Mutating a nanobody against Stage V sporulation protein S

The target is Stage V sporulation protein S from Candidatus Desantisbacteria, possibly a single domain of it: MEILKVASKSEAKSVANALLAIFQKGEQEIEMHMIGAGAVNESVKAVIIARGALVTQGRDIKITPSFMDIEIDGVKKTGIRMKVSA

The starting nanobody, numbered sequentially along its chain: QVQLVESGGGLVQAGGSLRLSCAASGYTSSIEYVGWYRQAPGKERELVAGILFAVGFIYYADSVKGRFTISRDNAKNTVYLQMNSLKPEDTAVYYCAALSRLRPTRGYWGQGTQVTVSS

In silico complex, binder last:
């Protein structure tokens, strides 16, 4: 399963291009990891963008979100994991 | 409802160019996305290039990047695929498909146009 880490500075169009490239290789699931509201917003937008091409060919997207624990510089933080299936 | 008609296919030698057209009719203002897909004999249909109108997003498959260009003429309700530096591997039936706000869970498809690239 491919894992895509999305930073708060990530651009939705660039993430969407990455999502589409992975799904077009035949992958059925991608896991997205995000910390902070900006990364979540851009990730959801990226999924919406990618969905256009996929649903047109009969592959609708489903998302299963969950919390994840992340440690940065010895500090525990809560992030979001989003499993994207097509 | 939305109808799509492809044109511009044909036989061309390797290294040549073709421009495909996808002419839309019906409720064309509802179209949000147009993609070009291709299917070679014995292979699955694959996404070649796509354009999402509202946000200006364009996607190209790795196999065609730098050689193919998708573009839109709003006045004519037509989306083009300019195919340059054609290779025998590009031989396929090419289809355009659209996603409309009127049917957001299933695309509208054209009939396809054959592209044959000889070596």
């Amino acid at each position: 399963m491919e894992i895509l880490k999305v930073a708060s500075k990530s651009e939705a169009k660039s993430v969407a291009n990455a999502l589409l490239a992975i799904f077009q290789k035949g992958e059925q699931e991608i896991e997205m990891h995000m910390i902070g509201a900006g990364a979540v917003n851009e990730s959801v937008k990226a999924v919406i963008i990618a969905r256009g091409a996929l649903v047109t060919q009969g592959r609708d997207i489903k998302i299963t979100p969950s919390f994840m624990d992340i440690e940065i510089d010895g500090v525990k933080k809560t992030g979001i994991r989003m499993k994207v299936s097509a | 409802q939305v109808q799509l008609v492809e044109s511009g296919g044909g036989l061309v030698q390797a290294g040549g160019s073709l421009r495909l057209s996808c002419a839309a009719s019906g409720y064309t203002s509802s179209i949000e996305y147009v993609g070009w897909y291709r299917q070679a004999p014995g292979k699955e249909r694959e996404l070649v290039a796509g354009i999402l109108f509202a946000v200006g997003f364009i996607y190209y498959a790795d196999s065609v990047k730098g050689r193919f260009t998708i573009s839109r003429d709003n006045a004519k309700n037509t989306v083009y695929l300019q195919m340059n530096s054609l290779k025998p591997e590009d031989t396929a039936v090419y289809y355009c498909a659209a996603l409309s706000r009127l049917r957001p869970t299933r695309g509208y498809w054209g009939q396809g146009t054959q592209v044959t690239v000889s070596s």

None of these designs has been made or assayed, so every structure and binding effect is a prediction.

1. L52→A and V55→L change two CDR2 residues that rest on the target's helical I49; nanobody V55 also makes a backbone hydrogen bond to target K13. Computed binding goes up, and this variant becomes the baseline. A52 only grazes I49, while L55 keeps its predecessor's contacts and adds packing against K13. Framework Y37 gains a hydrogen bond to target T56, and CDR3's A97 settles against that threonine. Redistributing bulk may seat the loop better, though neither mutation can be credited alone.

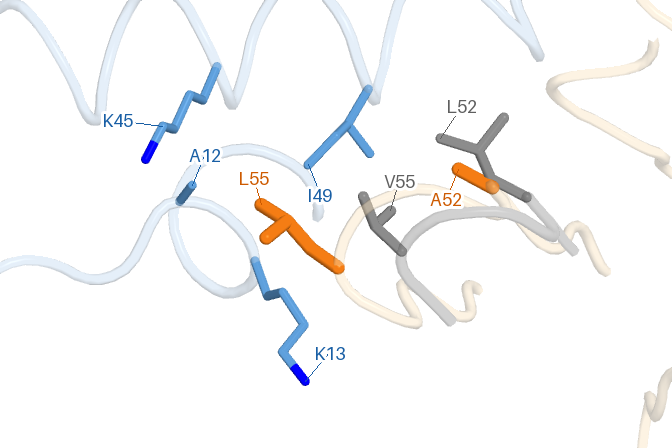
V55→L and L52→A near target K13 and I49, with old side chains gray, new ones orange and target residues blue. Each close-up shows one of several predicted models, with close polar atoms joined by dashes; the description keeps to bonds found in a majority of the models.

2. L55→Y and F57→Y place two tyrosines in CDR2, where L55 touches target K13 and I49 and F57 spans target K13, A16, N17, L20 and I49. The pair is predicted to impair binding severely. Y57 hydrogen-bonds to N17, but Y55 loses K13 and lies against target K45 and I49. Extra bulk or polarity probably suits this largely nonpolar patch poorly.

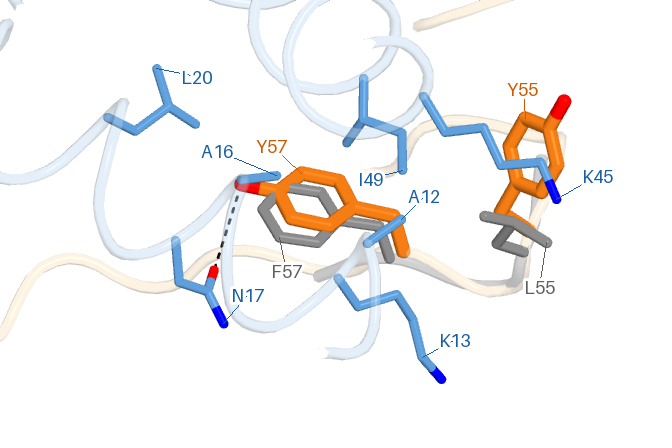
F57→Y and L55→Y with target K13, N17, L20, K45 and I49.

3. Y59→F removes the hydroxyl from a CDR2 ring touching target L20 and Q24, and L99→N replaces a CDR3 leucine lying on target G52 and V55. This variant is expected to be a weaker binder. F59 retains only L20 and N99 only G52, so either lost contact could contribute.

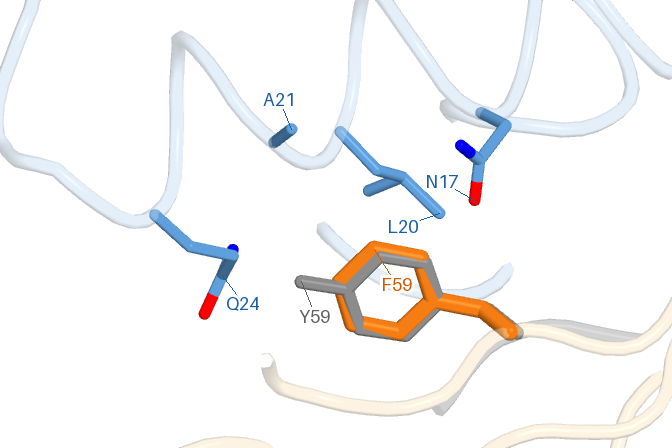
Y59→F with target N17, L20, A21 and Q24.

4. A52→V enlarges the residue grazing target I49, while L99→F puts a ring where leucine meets target G52 and V55. Computed binding goes down sharply, and the nanobody can no longer be placed reliably. Crowding against the helix is plausible, but there are no dependable contacts to confirm it.

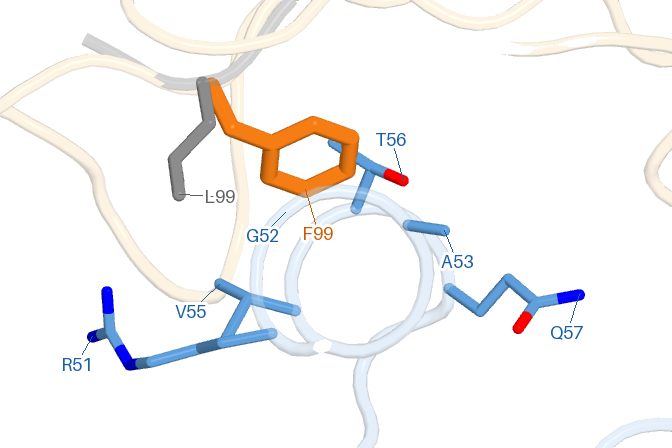
L99→F, overlaid on the baseline's pose, with target G52, V55 and T56.

5. G56→D and I58→T alter the CDR2 residues flanking F57. The glycine just brushes target K13, and the isoleucine has no consistent partner. Together they are predicted to be beneficial, and both enter the baseline. T58 makes a backbone hydrogen bond to target N17. D56 still only brushes K13, although its negative charge could attract the lysine without close contact.

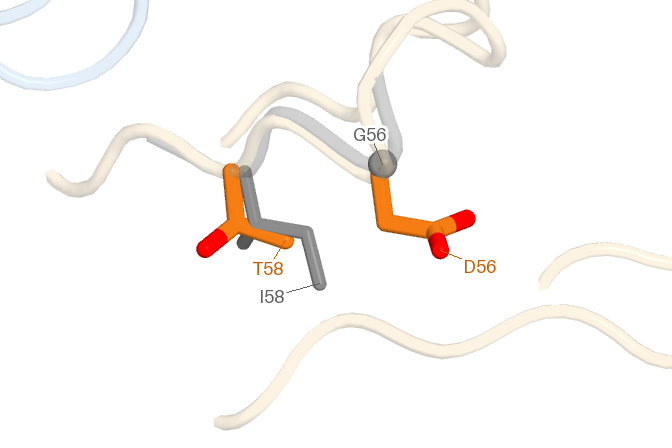
The nanobody around I58→T and G56→D, with no target residue close enough to draw.

6. L99→S and R106→L change two CDR3 residues, the first resting on target V55 and the second only skimming it. The variant is inferior by the score. S99 shifts to target G52 and hydrogen-bonds to its backbone, while L106 remains marginal. In CDR2, L55 trades its hydrogen bond and packing with target K13 for contact with target K45, suggesting a small change in how the nanobody sits.

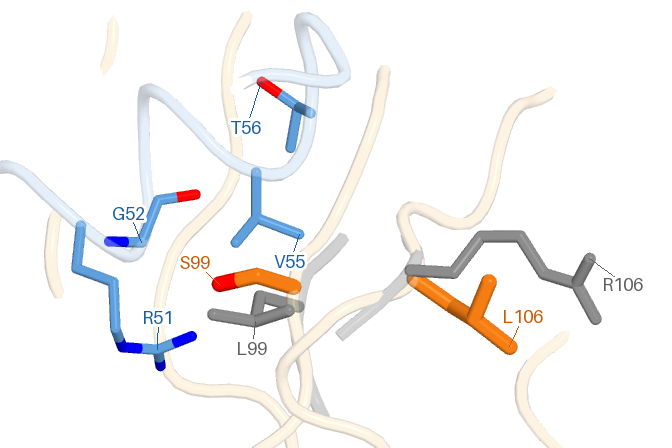
L99→S and R106→L with target R51, G52, V55 and T56.

7. L99→S now comes alone, again replacing the leucine against target V55. It is predicted to be neutral, and the baseline keeps L99. The serine bonds to the backbone of target G52, perhaps compensating for lost packing, and nanobody A52 closes on target I49. L55 again moves from target K13 to K45, so that shift is tolerable, and R106→L becomes the likelier cause of the preceding decline.

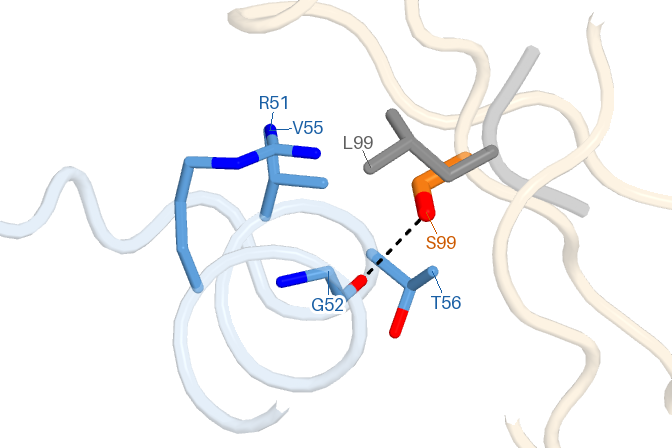
L99→S with target R51, G52, V55 and T56.

8. L55→I substitutes an isomer for the leucine that bonds to target K13 and lies against both K13 and I49. The result is expected to be a much weaker binder. I55 holds only I49, and the backbone bond to K13 passes to nanobody D56. Since size and hydrophobicity are essentially unchanged, shape is the likely issue: branching next to the backbone may fit this loop less well.

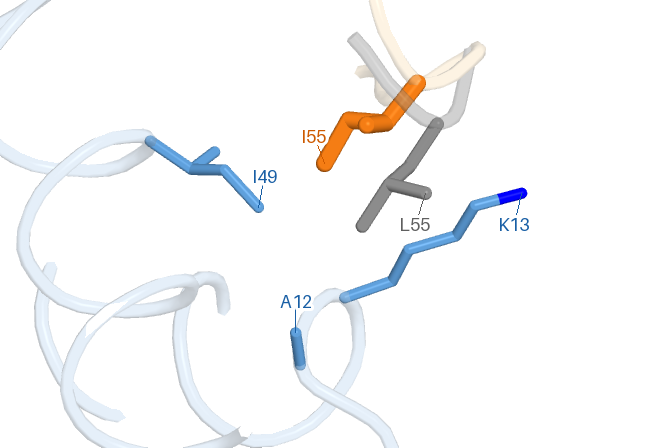
L55→I with target A12, K13 and I49.

9. F57→K puts a positive charge in place of the ring covering target K13, A16, N17, L20 and I49. It is predicted to be strongly deleterious, and no trustworthy binding mode emerges. Lysine presumably cannot replace the broad nonpolar face, and it would bring like charge close to K13.

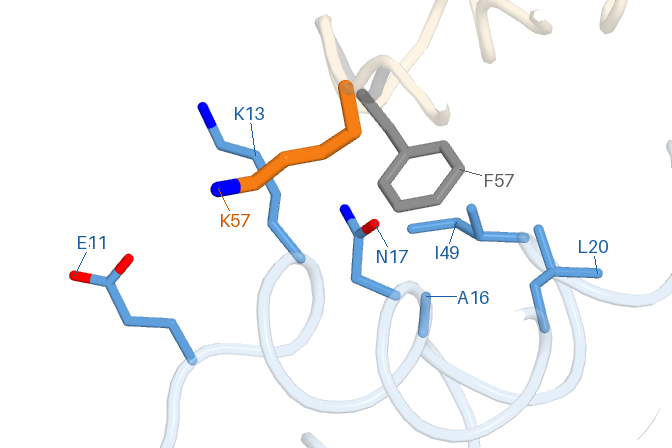
F57→K, overlaid on the baseline's pose, with target K13, A16, N17, L20 and I49.

10. P104→E replaces a CDR3 proline whose backbone hydrogen-bonds to target R51. Computed binding is essentially unchanged, and the proline stays. E104 keeps the same bond but gains no salt bridge to the arginine. A main-chain contact can plausibly accommodate quite different side chains.

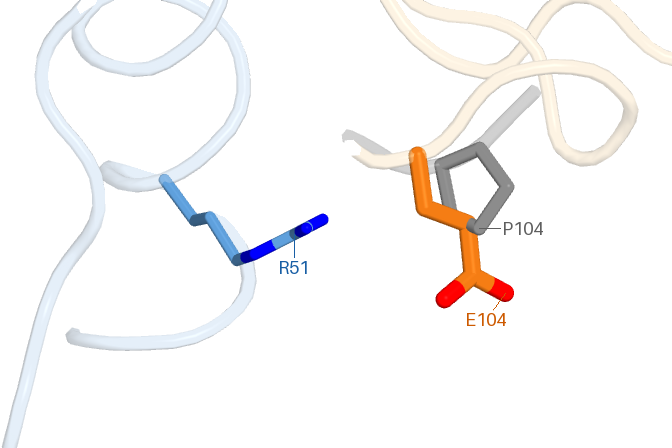
P104→E beside target R51.

11. F57→R removes the ring from the target patch around A16, L20 and I49, and G107→M adds a side chain where CDR3 grazes target T56. Computed binding goes down steeply, leaving the complex poorly defined. The resemblance to F57→K suggests that a cation at 57 is enough to explain this, though methionine may contribute.

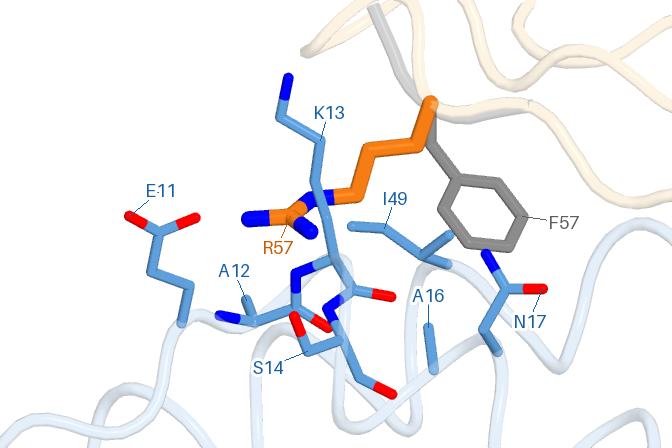
F57→R, overlaid on the baseline's pose, with target K13, A16, N17 and I49.

12. A54→S adds a hydroxyl to a CDR2 residue with no lasting target contact. The mutation is predicted to impair binding. S54 finds no partner either, but neighboring L55 stops packing against target K13. An indirect effect on the loop is possible, although the contacts offer little explanation.

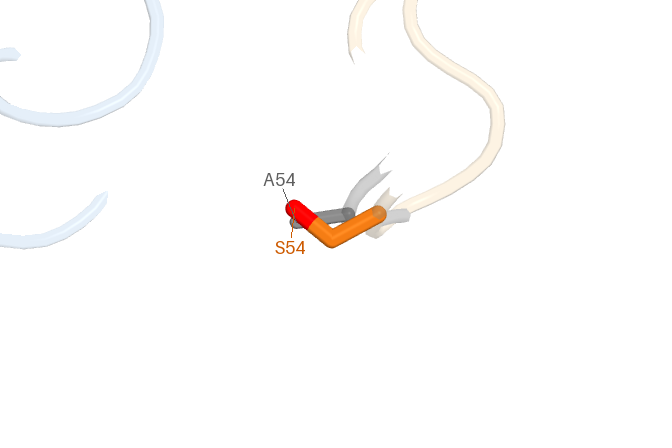
The nanobody around A54→S, with no target residue within drawing range.

13. T58→I restores the original residue where threonine makes a backbone hydrogen bond to target N17. The score is about level with the baseline, which retains T58. The bond disappears at little apparent cost, suggesting that G56→D supplied more of the gain in variant 5.

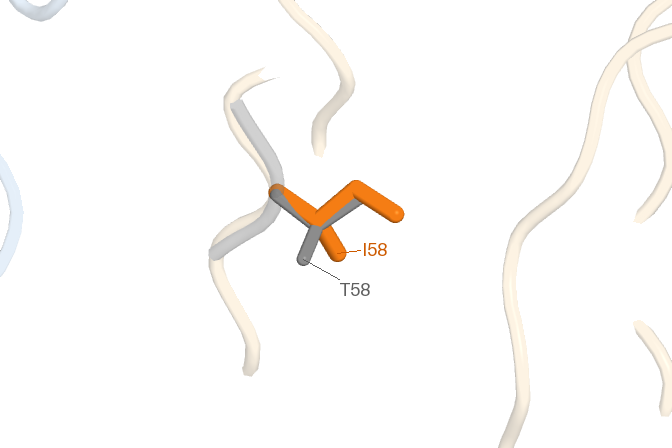
Close-up of T58→I, with no target residue near enough to show.

14. V34→M lengthens a CDR1 residue that has no regular contact with the target. It is predicted to improve binding and joins the baseline. M34 stays out of the interface, but nanobody A52 now sits against target I49. This position usually points into the nanobody's core, so methionine may act by adjusting the support beneath the loops.

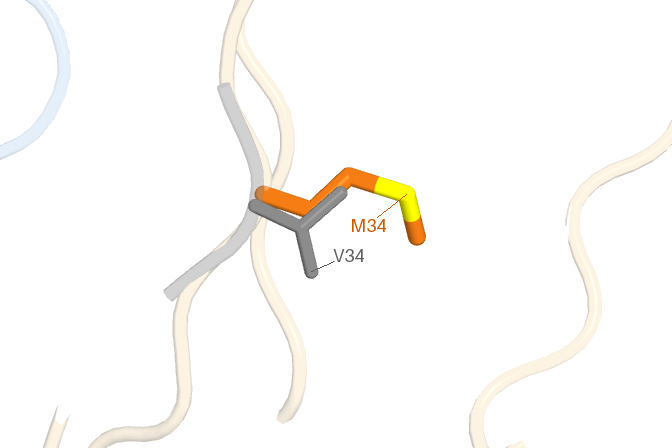
The nanobody around V34→M, with no target residue close enough to draw.

15. Y33→M replaces the CDR1 ring lying across target G52, A53 and T56, and R106→Y changes the arginine skimming target V55. The variant is far inferior by the score and has no convincing docked position. A flat ring suits the shallow surface that glycine and alanine leave on a helix, so its loss is a reasonable suspect, but removing R106 may also matter.

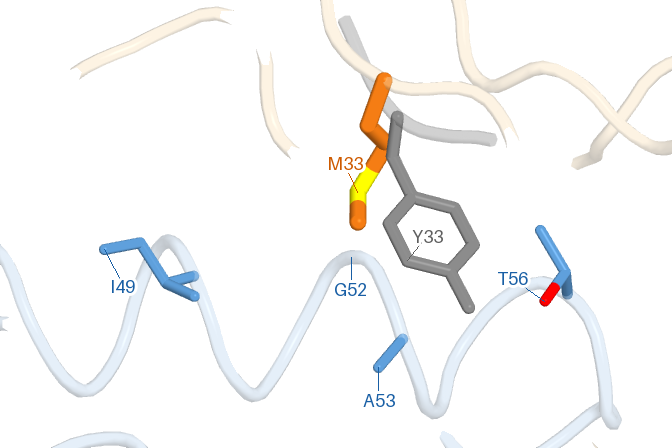
Y33→M with target I49, G52, A53 and T56.

16. Y59→F is paired with L99→I. In this baseline, Y59 touches target N17, L20, A21 and Q24, and L99 touches target G52 and V55. Computed binding goes down. F59 loses N17, framework L47 loses Q24, and I99 exchanges G52 for target T56. Both variants containing F59 decline, hinting that the hydroxyl suits this partly polar edge, but both also change position 99.

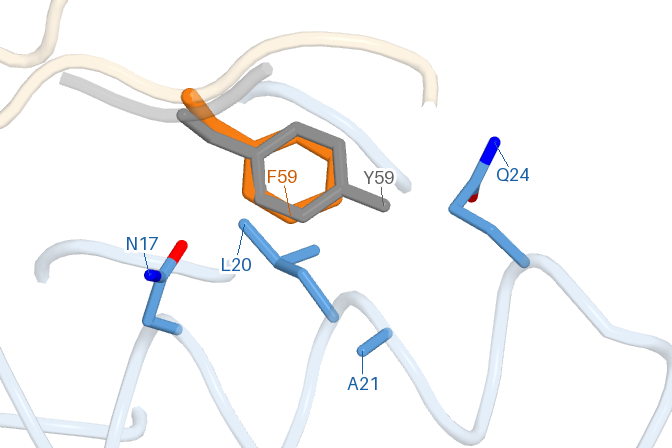
Y59→F with target N17, L20, A21 and Q24.

17. A52→Q lengthens the alanine against target I49, while T58→I changes the residue whose backbone bonds to target N17. The combination is predicted to be deleterious. Q52 still meets I49, but the N17 bond goes and nanobody L99 loses target G52. Because T58→I was neutral on the previous baseline, suspicion falls on glutamine, a larger, polar neighbor for that isoleucine on the target.

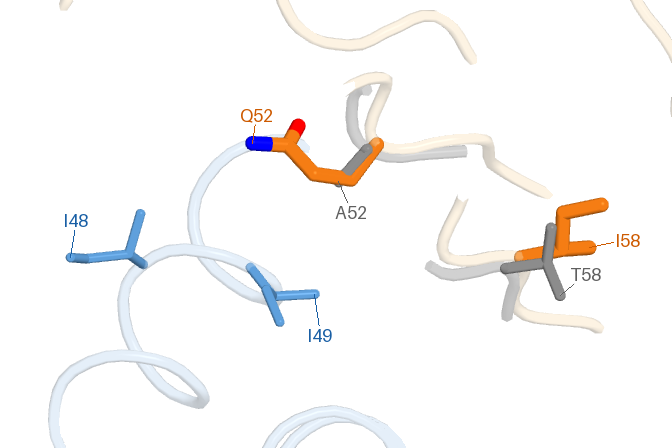
A52→Q and T58→I, with target I48 and I49.

18. L55→A shortens the residue that bonds to target K13 and rests on target I49, and D56→F replaces the aspartate brushing K13. This variant is expected to be a far weaker binder. A55 keeps both interactions and F56 stays peripheral, though nanobody A52 loses I49. Less buried nonpolar surface and the missing negative charge could each contribute.

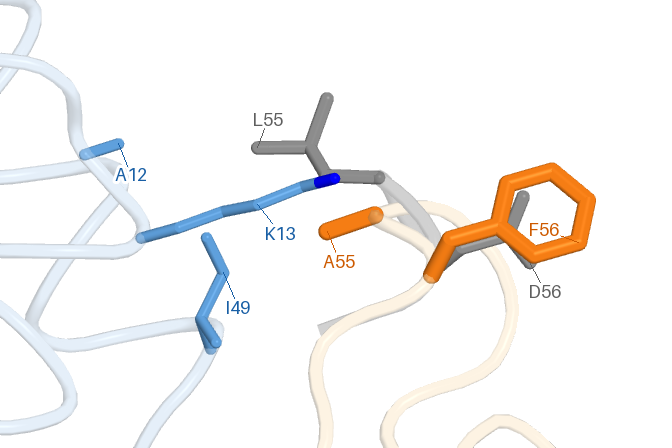
L55→A and D56→F with target A12, K13 and I49.

19. L55→I and F57→Y change two residues that both touch target K13 and I49, with F57 also covering target A16, N17 and L20. Computed binding goes down markedly, and the nanobody's placement becomes uncertain. L55→I was already very damaging alone in the predictions, so tyrosine's share cannot be separated.

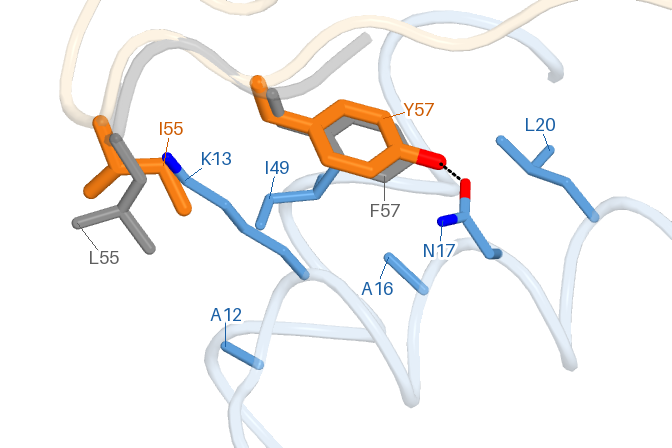
F57→Y and L55→I with target K13, A16, N17, L20 and I49.

The best design is variant 14, carrying V34→M, L52→A, V55→L, G56→D and I58→T. It is expected to be a much stronger binder than the starting nanobody, although its modelled interface is only moderately confident.

Its sequence is: QVQLVESGGGLVQAGGSLRLSCAASGYTSSIEYMGWYRQAPGKERELVAGIAFALDFTYYADSVKGRFTISRDNAKNTVYLQMNSLKPEDTAVYYCAALSRLRPTRGYWGQGTQVTVSS

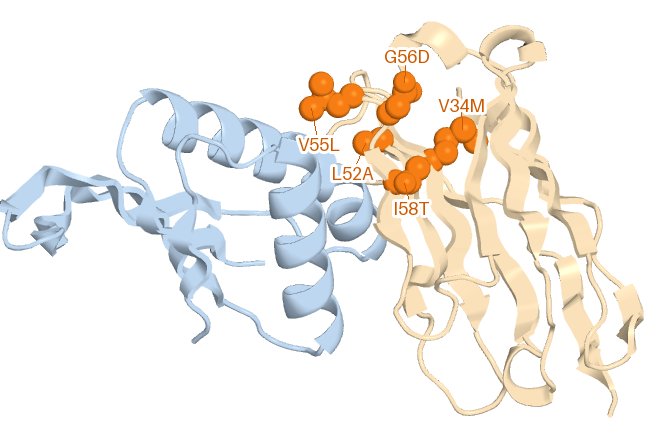
The final complex, with the target pale blue, the nanobody pale orange and side chains that differ from the start as orange spheres.

The predictions favor a binder that covers the target's helical face with closely fitted nonpolar side chains. In CDR2, that means phenylalanine at 57 over target A16, L20 and I49, leucine at 55 against I49, and probably a small residue at 52. They also lean toward aspartate at 56 near target K13 and tyrosine at 59 near target N17 and Q24. Away from the interface, they prefer methionine to valine at 34 and alanine to serine at 54.

Further along, nanobody Y33 covers target G52, A53 and T56, while framework Y37 hydrogen-bonds to A53 and T56 and W109 lies against T56. Keeping these aromatics is prudent, although none was varied alone, and R106 also seems worth retaining. There is more latitude at 58 (threonine or isoleucine), 99 (leucine or serine) and 104 (proline or glutamate). The predictions argue most clearly against positive charge at 57 and isoleucine at 55, and less directly against tyrosine at either site or added bulk at 52.